# Design review: an antibody Fv against a Terrabacteria group PH domain-containing protein

The target is a PH domain-containing protein from the Terrabacteria group, possibly a single domain of it.

Target sequence: MKNVTKDERENWIINIENTASTISSQLGSAVVDGVFQRYGAHSVENLNPSDLPDVFSELYAIEADLR

Starting Fv, numbered sequentially along each chain: VH: EVKLEESGGGLVQPGGSMKLSCAASGFTFSLYYMDWVRQSPEKGLEWVAEITYRLKGYATNYAESVKGRFTISRDDSRSVVYLQMNNLKPEDTGIYYCTGLLSMYWGQGTTLTVSS VL: DIVLTQSPASLAVSLGQRATISCRASESLLSGNFEYLNWFQQKAGQPPKFLIYAAFIRASGVPARFSGSGSGTDFSLIIHPVEEDDTAVYFCQQIVKPPYTFGGGTKLEIK

All structures and outcomes here are computed predictions, and none has been checked by experiment.

## 1. VH Gly26 and VL Tyr36

Looking at phenylalanine in place of VH Gly26 with isoleucine in place of VL Tyr36, the predicted binding verdict is strongly unfavorable. In the starting design, the Gly26 backbone hydrogen-bonds to the target's Arg38, and Tyr36 rests against its Tyr60, Ala64 and Arg67. The variant cannot be placed reliably, so either added bulk in CDR-H1 or the missing ring in CDR-L1 could be responsible. The starting Fv remains the working design.

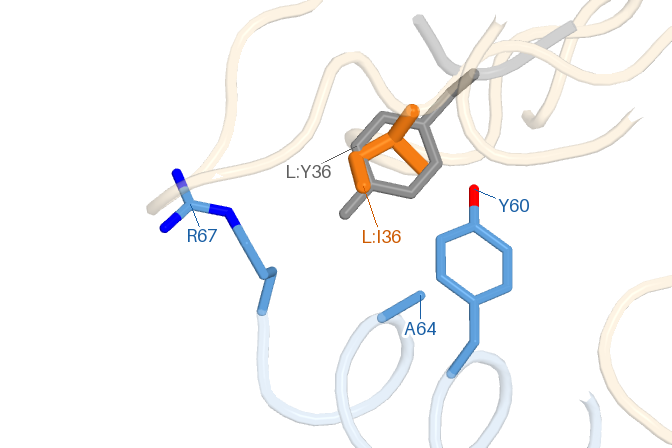
Isoleucine in place of VL Tyr36 near target Tyr60, Ala64 and Arg67, with the old side chain gray, the new one orange and target residues blue. Each close-up shows one of several predicted models, with close polar atoms joined by dashes; only those that persist from model to model count as bonds in the text.

## 2. VH Tyr32

The predicted consequence of histidine in place of VH Tyr32 is essentially preserved binding. This CDR-H1 tyrosine hydrogen-bonds to the target's Glu58 and leans on Ile62. Histidine does both and also packs against Glu58, while VH Lys56 gains contact with target Leu66. One polar ring apparently stands in for another, but with no advantage, so tyrosine stays.

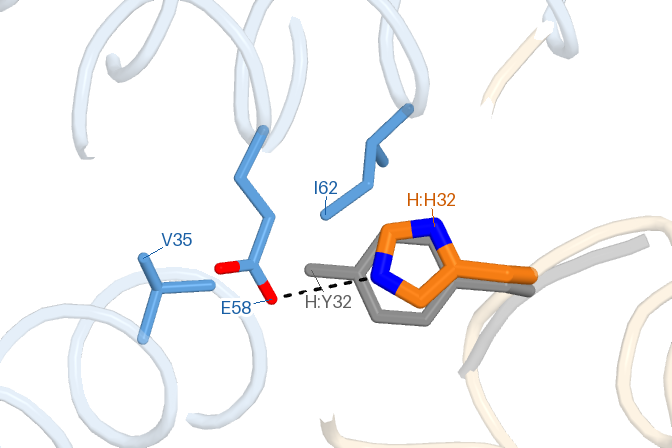
Histidine in place of VH Tyr32, with target Val35, Glu58 and Ile62.

## 3. VH Tyr32

On the matter of phenylalanine in place of VH Tyr32, predicted binding suffers greatly. Phenylalanine lacks the hydroxyl with which tyrosine can bond to target Glu58, and no dependable model of the complex emerges. Taken with histidine, this suggests that the site prefers a ring bearing a polar group, without proving that the bond itself is required. The substitution is dropped.

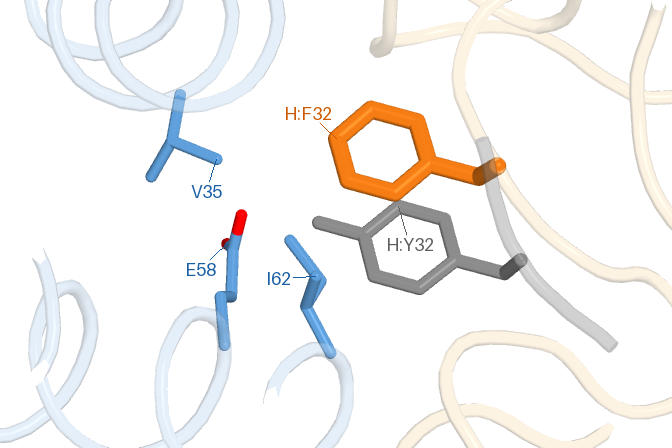
Phenylalanine in place of VH Tyr32, with target Val35, Glu58 and Ile62.

## 4. VH Leu101 and Leu102

Should isoleucine be adopted in place of both VH Leu101 and VH Leu102, the target is expected to be held more weakly. These CDR-H3 leucines lie along a target helix, the first on Glu58 and Ala61, the second on Ala61 and Ala64. Isoleucine branches closer to the backbone, which may fit this surface less well, though the variant's placement is too uncertain to tell. Both leucines stay.

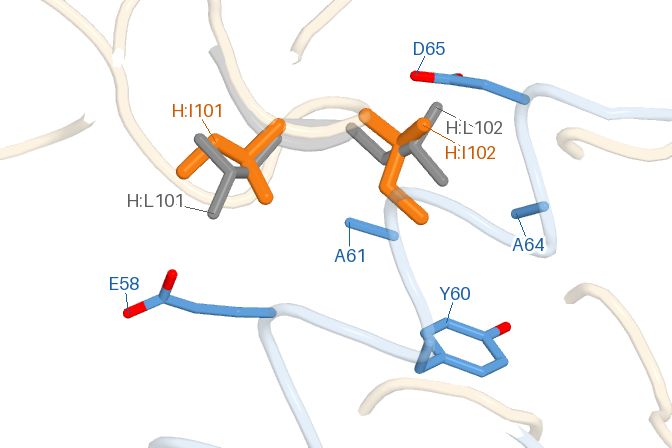
Isoleucines in place of VH Leu101 and Leu102, with target Glu58, Tyr60, Ala61, Ala64 and Asp65.

## 5. VH Tyr32 and VL Ala54

The predicted binding call for arginine in place of VH Tyr32 with valine in place of VL Ala54 is a large loss. Arginine could in principle pair with target Glu58, but it gives up the ring that lies on Ile62. Valine enlarges a CDR-L2 side chain already touching target Tyr60. With no trustworthy bound arrangement, these explanations cannot be separated, and neither substitution is kept.

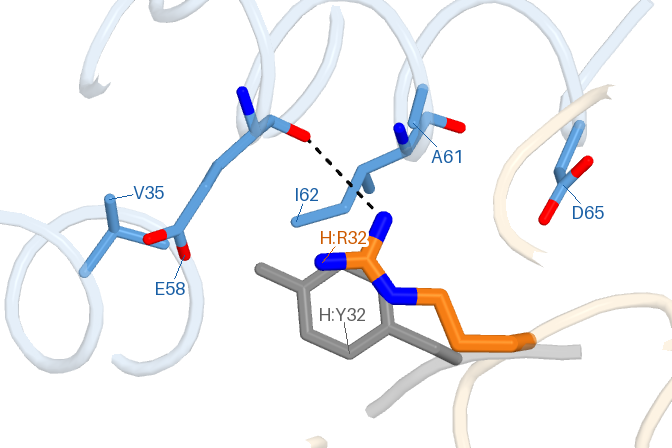
Arginine in place of VH Tyr32, with target Val35, Glu58, Ala61, Ile62 and Asp65.

## 6. VL Phe34

Looking at tyrosine in place of VL Phe34, the predicted binding verdict is favorable. Both rings pack against the target's Phe56 and Tyr60 from CDR-L1, so the contacts do not explain the gain. A hydroxyl may simply suit the polar edge of this aromatic patch. VL Tyr34 enters the working design.

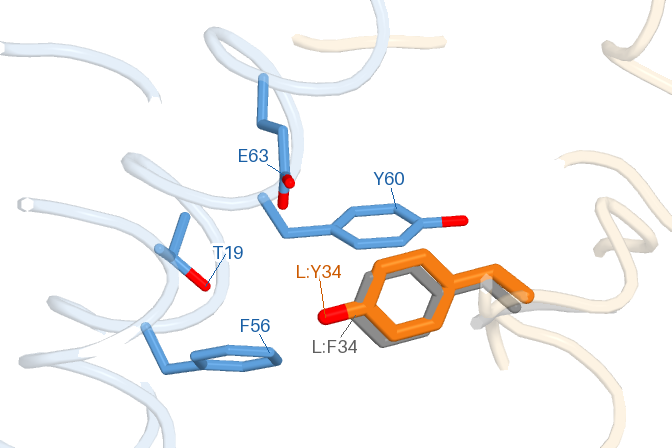
Tyrosine in place of VL Phe34, with target Thr19, Phe56, Tyr60 and Glu63.

## 7. VH Tyr53 and VL Tyr53

The consequence of alanine in place of VH Tyr53 with isoleucine in place of VL Tyr53 is much weaker predicted binding. The VH tyrosine, in CDR-H2, only grazes target Leu27 and Leu66. The VL tyrosine, though a framework residue, lies against target Phe56, Ser57 and Tyr60, making its loss the likelier cause. That is an inference from the old contacts, as the variant finds no convincing position on the target. Both tyrosines stay.

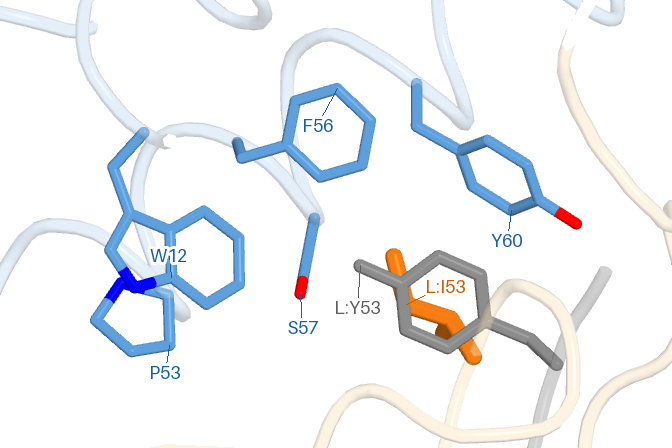
Isoleucine in place of VL Tyr53, with target Trp12, Pro53, Phe56, Ser57 and Tyr60.

## 8. VH Thr28

On the matter of valine in place of VH Thr28, predicted binding is largely unaffected. Threonine in CDR-H1 just brushes the target's Arg38, whereas the similarly shaped but nonpolar valine packs against it. Extra contact with a flexible, charged side chain seems to be worth little here, and threonine is retained.

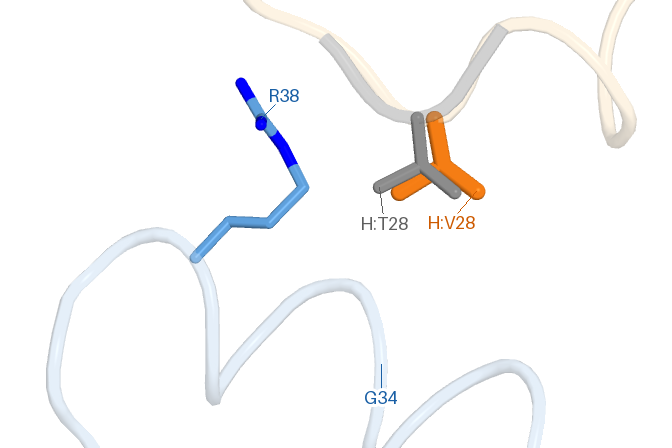
Valine in place of VH Thr28, with target Gly34 and Arg38.

## 9. VH Phe27 and VL Ile57

Should glutamine in place of VH Phe27 and leucine in place of VL Ile57 be adopted, the target is expected to be held far more weakly. Phe27 makes only glancing contact with target Arg38, as Ile57 does with target Trp12 and Phe56. Such light contacts do not account for the result, and the new complex is unresolved. Phe27 may support CDR-H1 from within, as it often does in antibodies. The working design is unchanged.

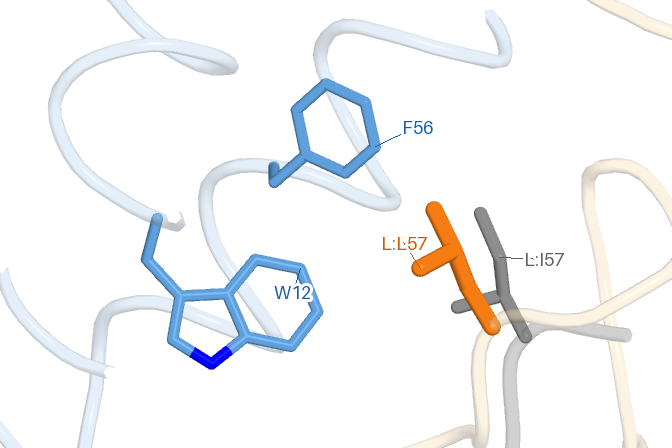
Leucine in place of VL Ile57, with target Trp12 and Phe56.

## 10. VH Leu55

The predicted binding call for valine in place of VH Leu55 is no real change. In CDR-H2, valine settles against target Leu27, which leucine scarcely reaches. Elsewhere, the VH Tyr33 backbone gains a hydrogen bond to target Asp65, while VH Tyr32 loses its bond to Glu58. These shifts may offset one another, and valine is not carried forward from this step.

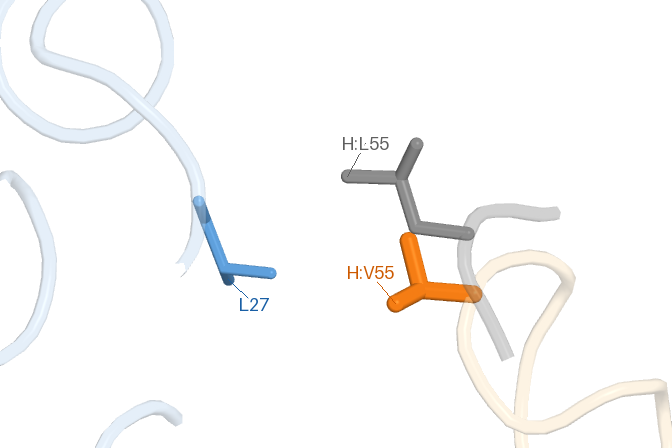
Valine in place of VH Leu55, with target Leu27.

## 11. VH Phe27 and VL Tyr36

Looking at tyrosine in place of VH Phe27 with lysine in place of VL Tyr36, the predicted binding verdict is unfavorable. The first adds a hydroxyl to a residue at the fringe of target Arg38. The second replaces the ring lying on target Tyr60, Ala64 and Arg67 with a positive charge, which Arg67 could repel. The bound geometry is uncertain and neither substitution is isolated, so the cause stays open. Both are set aside.

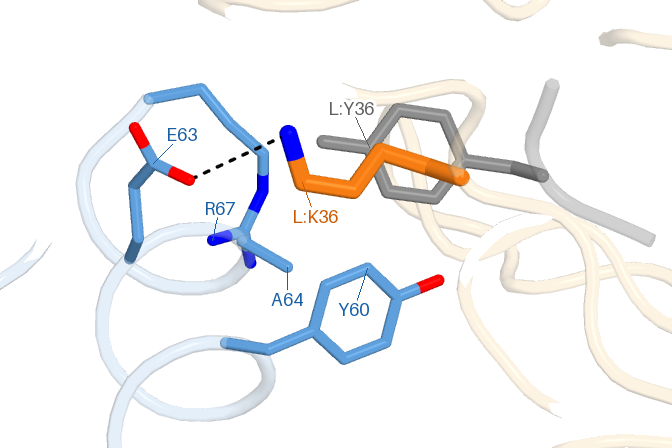
Lysine in place of VL Tyr36, with target Tyr60, Glu63, Ala64 and Arg67.

## 12. VH Leu102 and VL Asn33

The predicted consequence of glutamine in place of VH Leu102 with arginine in place of VL Asn33 is strengthened binding. In the working design, Leu102 touches target Tyr60 and Ala61. Glutamine instead lies on Ala64 and hydrogen-bonds to Asp65. Asn33 has no lasting contact, but arginine reaches from CDR-L1 to pack on target Asn18, hydrogen-bond to its backbone and to Thr22, and form a salt bridge with Glu63.

The VH Tyr33 backbone also gains a bond to target Asp65, while VH Lys56 loses its bond to that residue's backbone. Both new side chains plausibly suit the acidic surface, though their shares of the gain are unknown. Both join the working design.

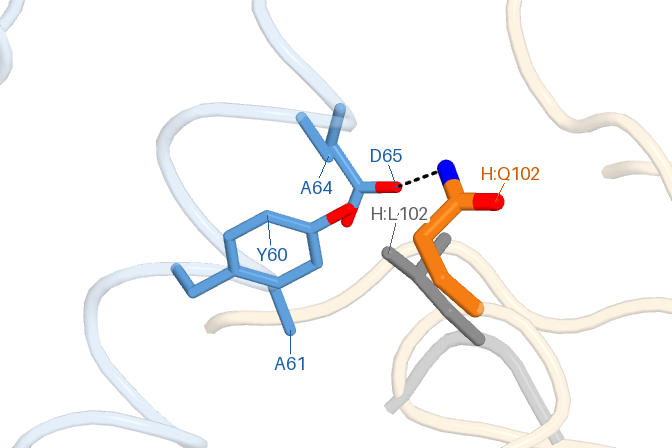
Glutamine in place of VH Leu102, with target Tyr60, Ala61, Ala64 and Asp65.

## 13. VH Tyr53

On the matter of proline in place of VH Tyr53, predicted binding suffers. Tyrosine's faint contact with target Leu27 and Leu66 disappears, and proline makes no stable contact of its own. VH Gln102 picks up target Ala61, but the VH Tyr33 backbone loses its hydrogen bond to Asp65. In these surroundings, proline may disturb how the neighboring loop meets the target. Tyrosine stays.

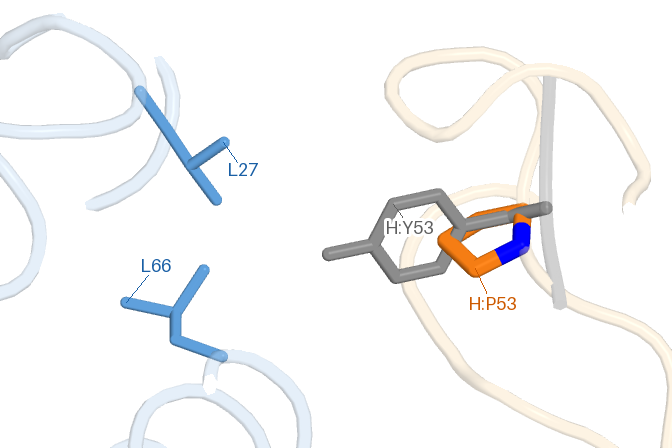
Proline in place of VH Tyr53, with target Leu27 and Leu66.

## 14. VH Tyr33 and VH Tyr53

Should glycine in place of VH Tyr33 and proline in place of VH Tyr53 be adopted together, the target is expected to be held much more tightly. Tyr33 packs on target Asp65 and bonds to it through both side chain and backbone. Glycine keeps only the bond from its own backbone, and proline now packs on Asp65. VH Leu55, Lys56 and Gln102 gain contact with target Leu27, Leu66 and Ala61 respectively, while VL Tyr36 leaves Ala64.

Proline alone is unfavorable in step 13, so glycine makes the difference, perhaps by clearing room for CDR-H2 to approach the helix. Whether glycine would help without proline is untested. The pair enters the working design.

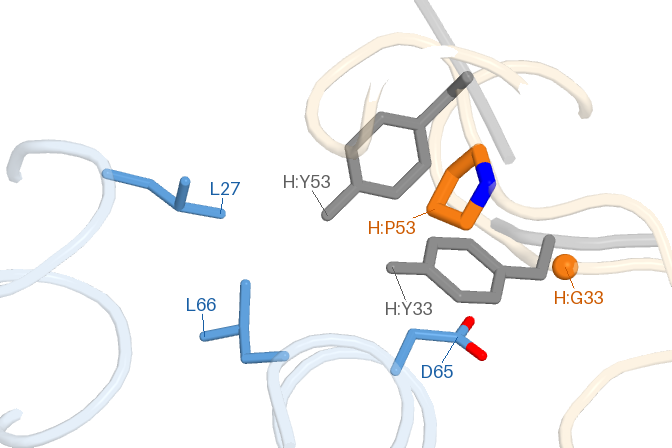
Glycine in place of VH Tyr33 and proline in place of VH Tyr53, with target Leu27, Asp65 and Leu66.

## 15. VL Tyr36 and VL Ile57

The predicted binding call for phenylalanine in place of VL Tyr36 with glycine in place of VL Ile57 is a large loss. Phenylalanine still lies on target Tyr60 and Arg67 and adds Ala64, but it cannot make tyrosine's hydrogen bond to Arg67. In CDR-L2, Ile57 by now packs on target Trp12 and Phe56, and glycine leaves both uncovered. The lost hydrophobic packing, the lost bond or both may be responsible. Neither substitution is kept.

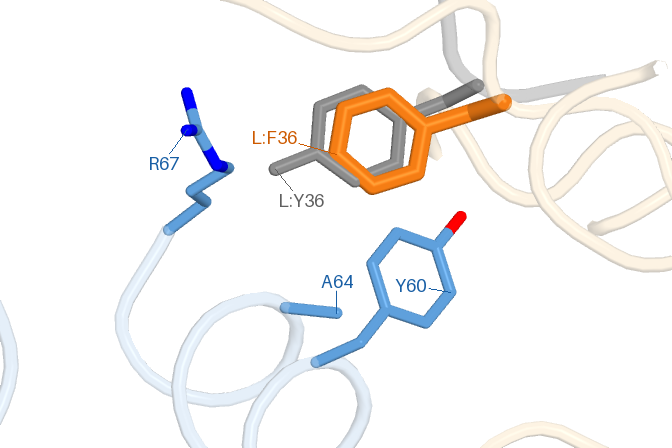
Phenylalanine in place of VL Tyr36, with target Tyr60, Ala64 and Arg67.

## 16. VH Thr28 and VH Gly33

Looking at asparagine in place of VH Thr28 with phenylalanine in place of VH Gly33, the predicted binding verdict is strongly unfavorable. Asparagine gives up a marginal contact with target Arg38. Phenylalanine keeps the backbone bond to target Asp65 and packs against it, while VH Pro53 loses that contact. VH Tyr32 also leaves target Ala61, and VL Ile57 leaves Trp12.

New contacts from VH Gly26 to target Arg38, VH Leu31 to Val31 and VL Tyr36 to Ala64 do not compensate. A ring at VH position 33 probably refills the space opened in step 14, though asparagine may contribute. The working design stands.

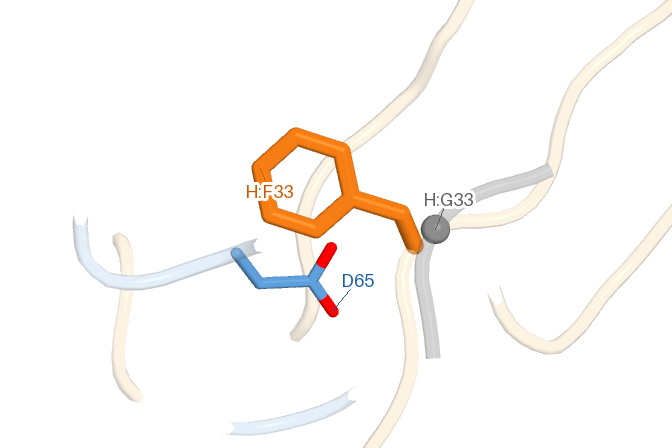
Phenylalanine in place of VH Gly33, with target Asp65.

## 17. VH Thr28 and VL Arg33

The predicted consequence of isoleucine in place of VH Thr28 with alanine in place of VL Arg33 is roughly preserved binding. Isoleucine packs on target Arg38, which threonine only skims, while alanine forfeits arginine's contact with target Asn18 and its bond to Thr22. VH Leu31 gains target Val31 and Ile62, and VH Tyr32 loses its bond to Glu58. Either the gains balance the losses or VL Arg33 matters less than its contacts suggest. Threonine and arginine stay.

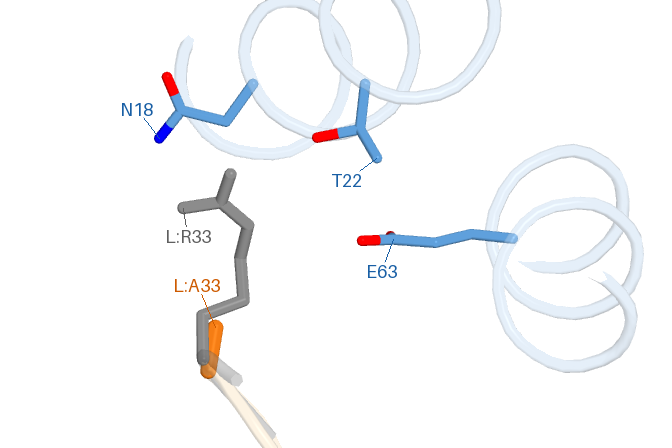
Alanine in place of VL Arg33, with target Asn18, Thr22 and Glu63.

## 18. VH Leu55 and VL Ser31

On the matter of valine in place of VH Leu55 with aspartate in place of VL Ser31, predicted binding improves. Valine keeps leucine's contact with target Leu27. In CDR-L1, serine hardly meets target Arg67, whereas aspartate packs against it and forms a salt bridge. VH Leu31 gains target Val31, while the bonds from VH Tyr32 to Glu58 and VL Tyr36 to Arg67 are lost.

Valine alone is neutral in step 10, so the charge pair is the likelier source of the gain, although the surrounding design has since changed. Both substitutions are carried forward.

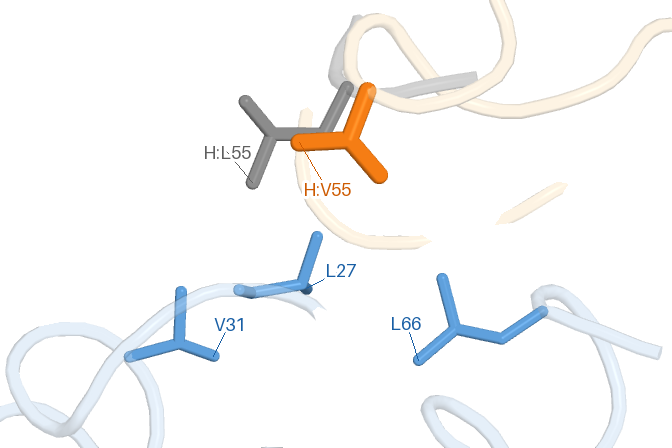
Valine in place of VH Leu55, with target Leu27, Val31 and Leu66.

## The resulting design

The design from step 18 is the best overall, with a confidently modelled interface and far better predicted binding than the start. It carries VH Gly33, Pro53, Val55 and Gln102, and VL Asp31, Arg33 and Tyr34.

Final sequence: VH: EVKLEESGGGLVQPGGSMKLSCAASGFTFSLYGMDWVRQSPEKGLEWVAEITPRVKGYATNYAESVKGRFTISRDDSRSVVYLQMNNLKPEDTGIYYCTGLQSMYWGQGTTLTVSS VL: DIVLTQSPASLAVSLGQRATISCRASESLLDGRYEYLNWFQQKAGQPPKFLIYAAFIRASGVPARFSGSGSGTDFSLIIHPVEEDDTAVYFCQQIVKPPYTFGGGTKLEIK

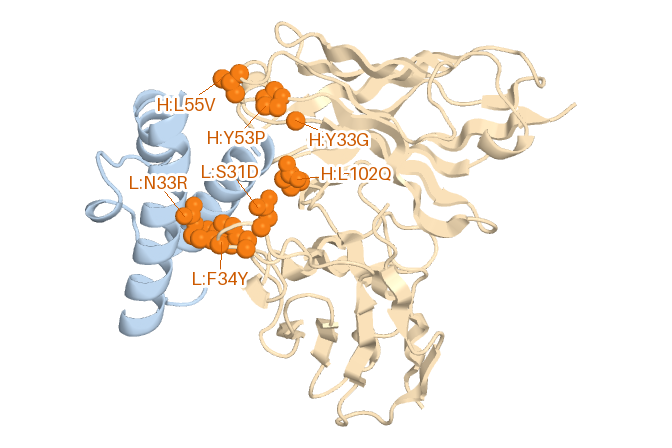
The whole final complex, with the target pale blue, the binder pale orange and side chains that differ from the start as orange spheres.

## What this target wants

The predictions favor aromatic and hydrophobic cover over the target's Phe56 and Tyr60. VL Tyr34 and Tyr53 lie against both, supported by VL Tyr36, Ala54 and Ile57 and VH Met104. In the final model, Tyr34 also hydrogen-bonds to target Thr19, a possible reason for its edge over phenylalanine.

Around target Asp65, they favor a close approach, with VH Gly33 offering its backbone, Pro53 packing and Gln102 hydrogen-bonding. Nearby, VH Leu101 covers target Ala61, and VH position 32 does best with a polar ring, tyrosine or histidine, although its bond to Glu58 proves dispensable. At the target's terminal Arg67, they favor an acidic partner, VL Asp31, alongside backbone bonds from VL Ile95 and Val96. VH positions 28 and 55 and VL position 33 appear more forgiving.

The predictions argue against phenylalanine at VH position 32, isoleucines at both VH 101 and 102, and VH Pro53 beside a bulky residue at VH 33. They also counsel caution in replacing VH Phe27 or VL Tyr36, Tyr53 and Ile57, though each of these is changed only alongside another substitution.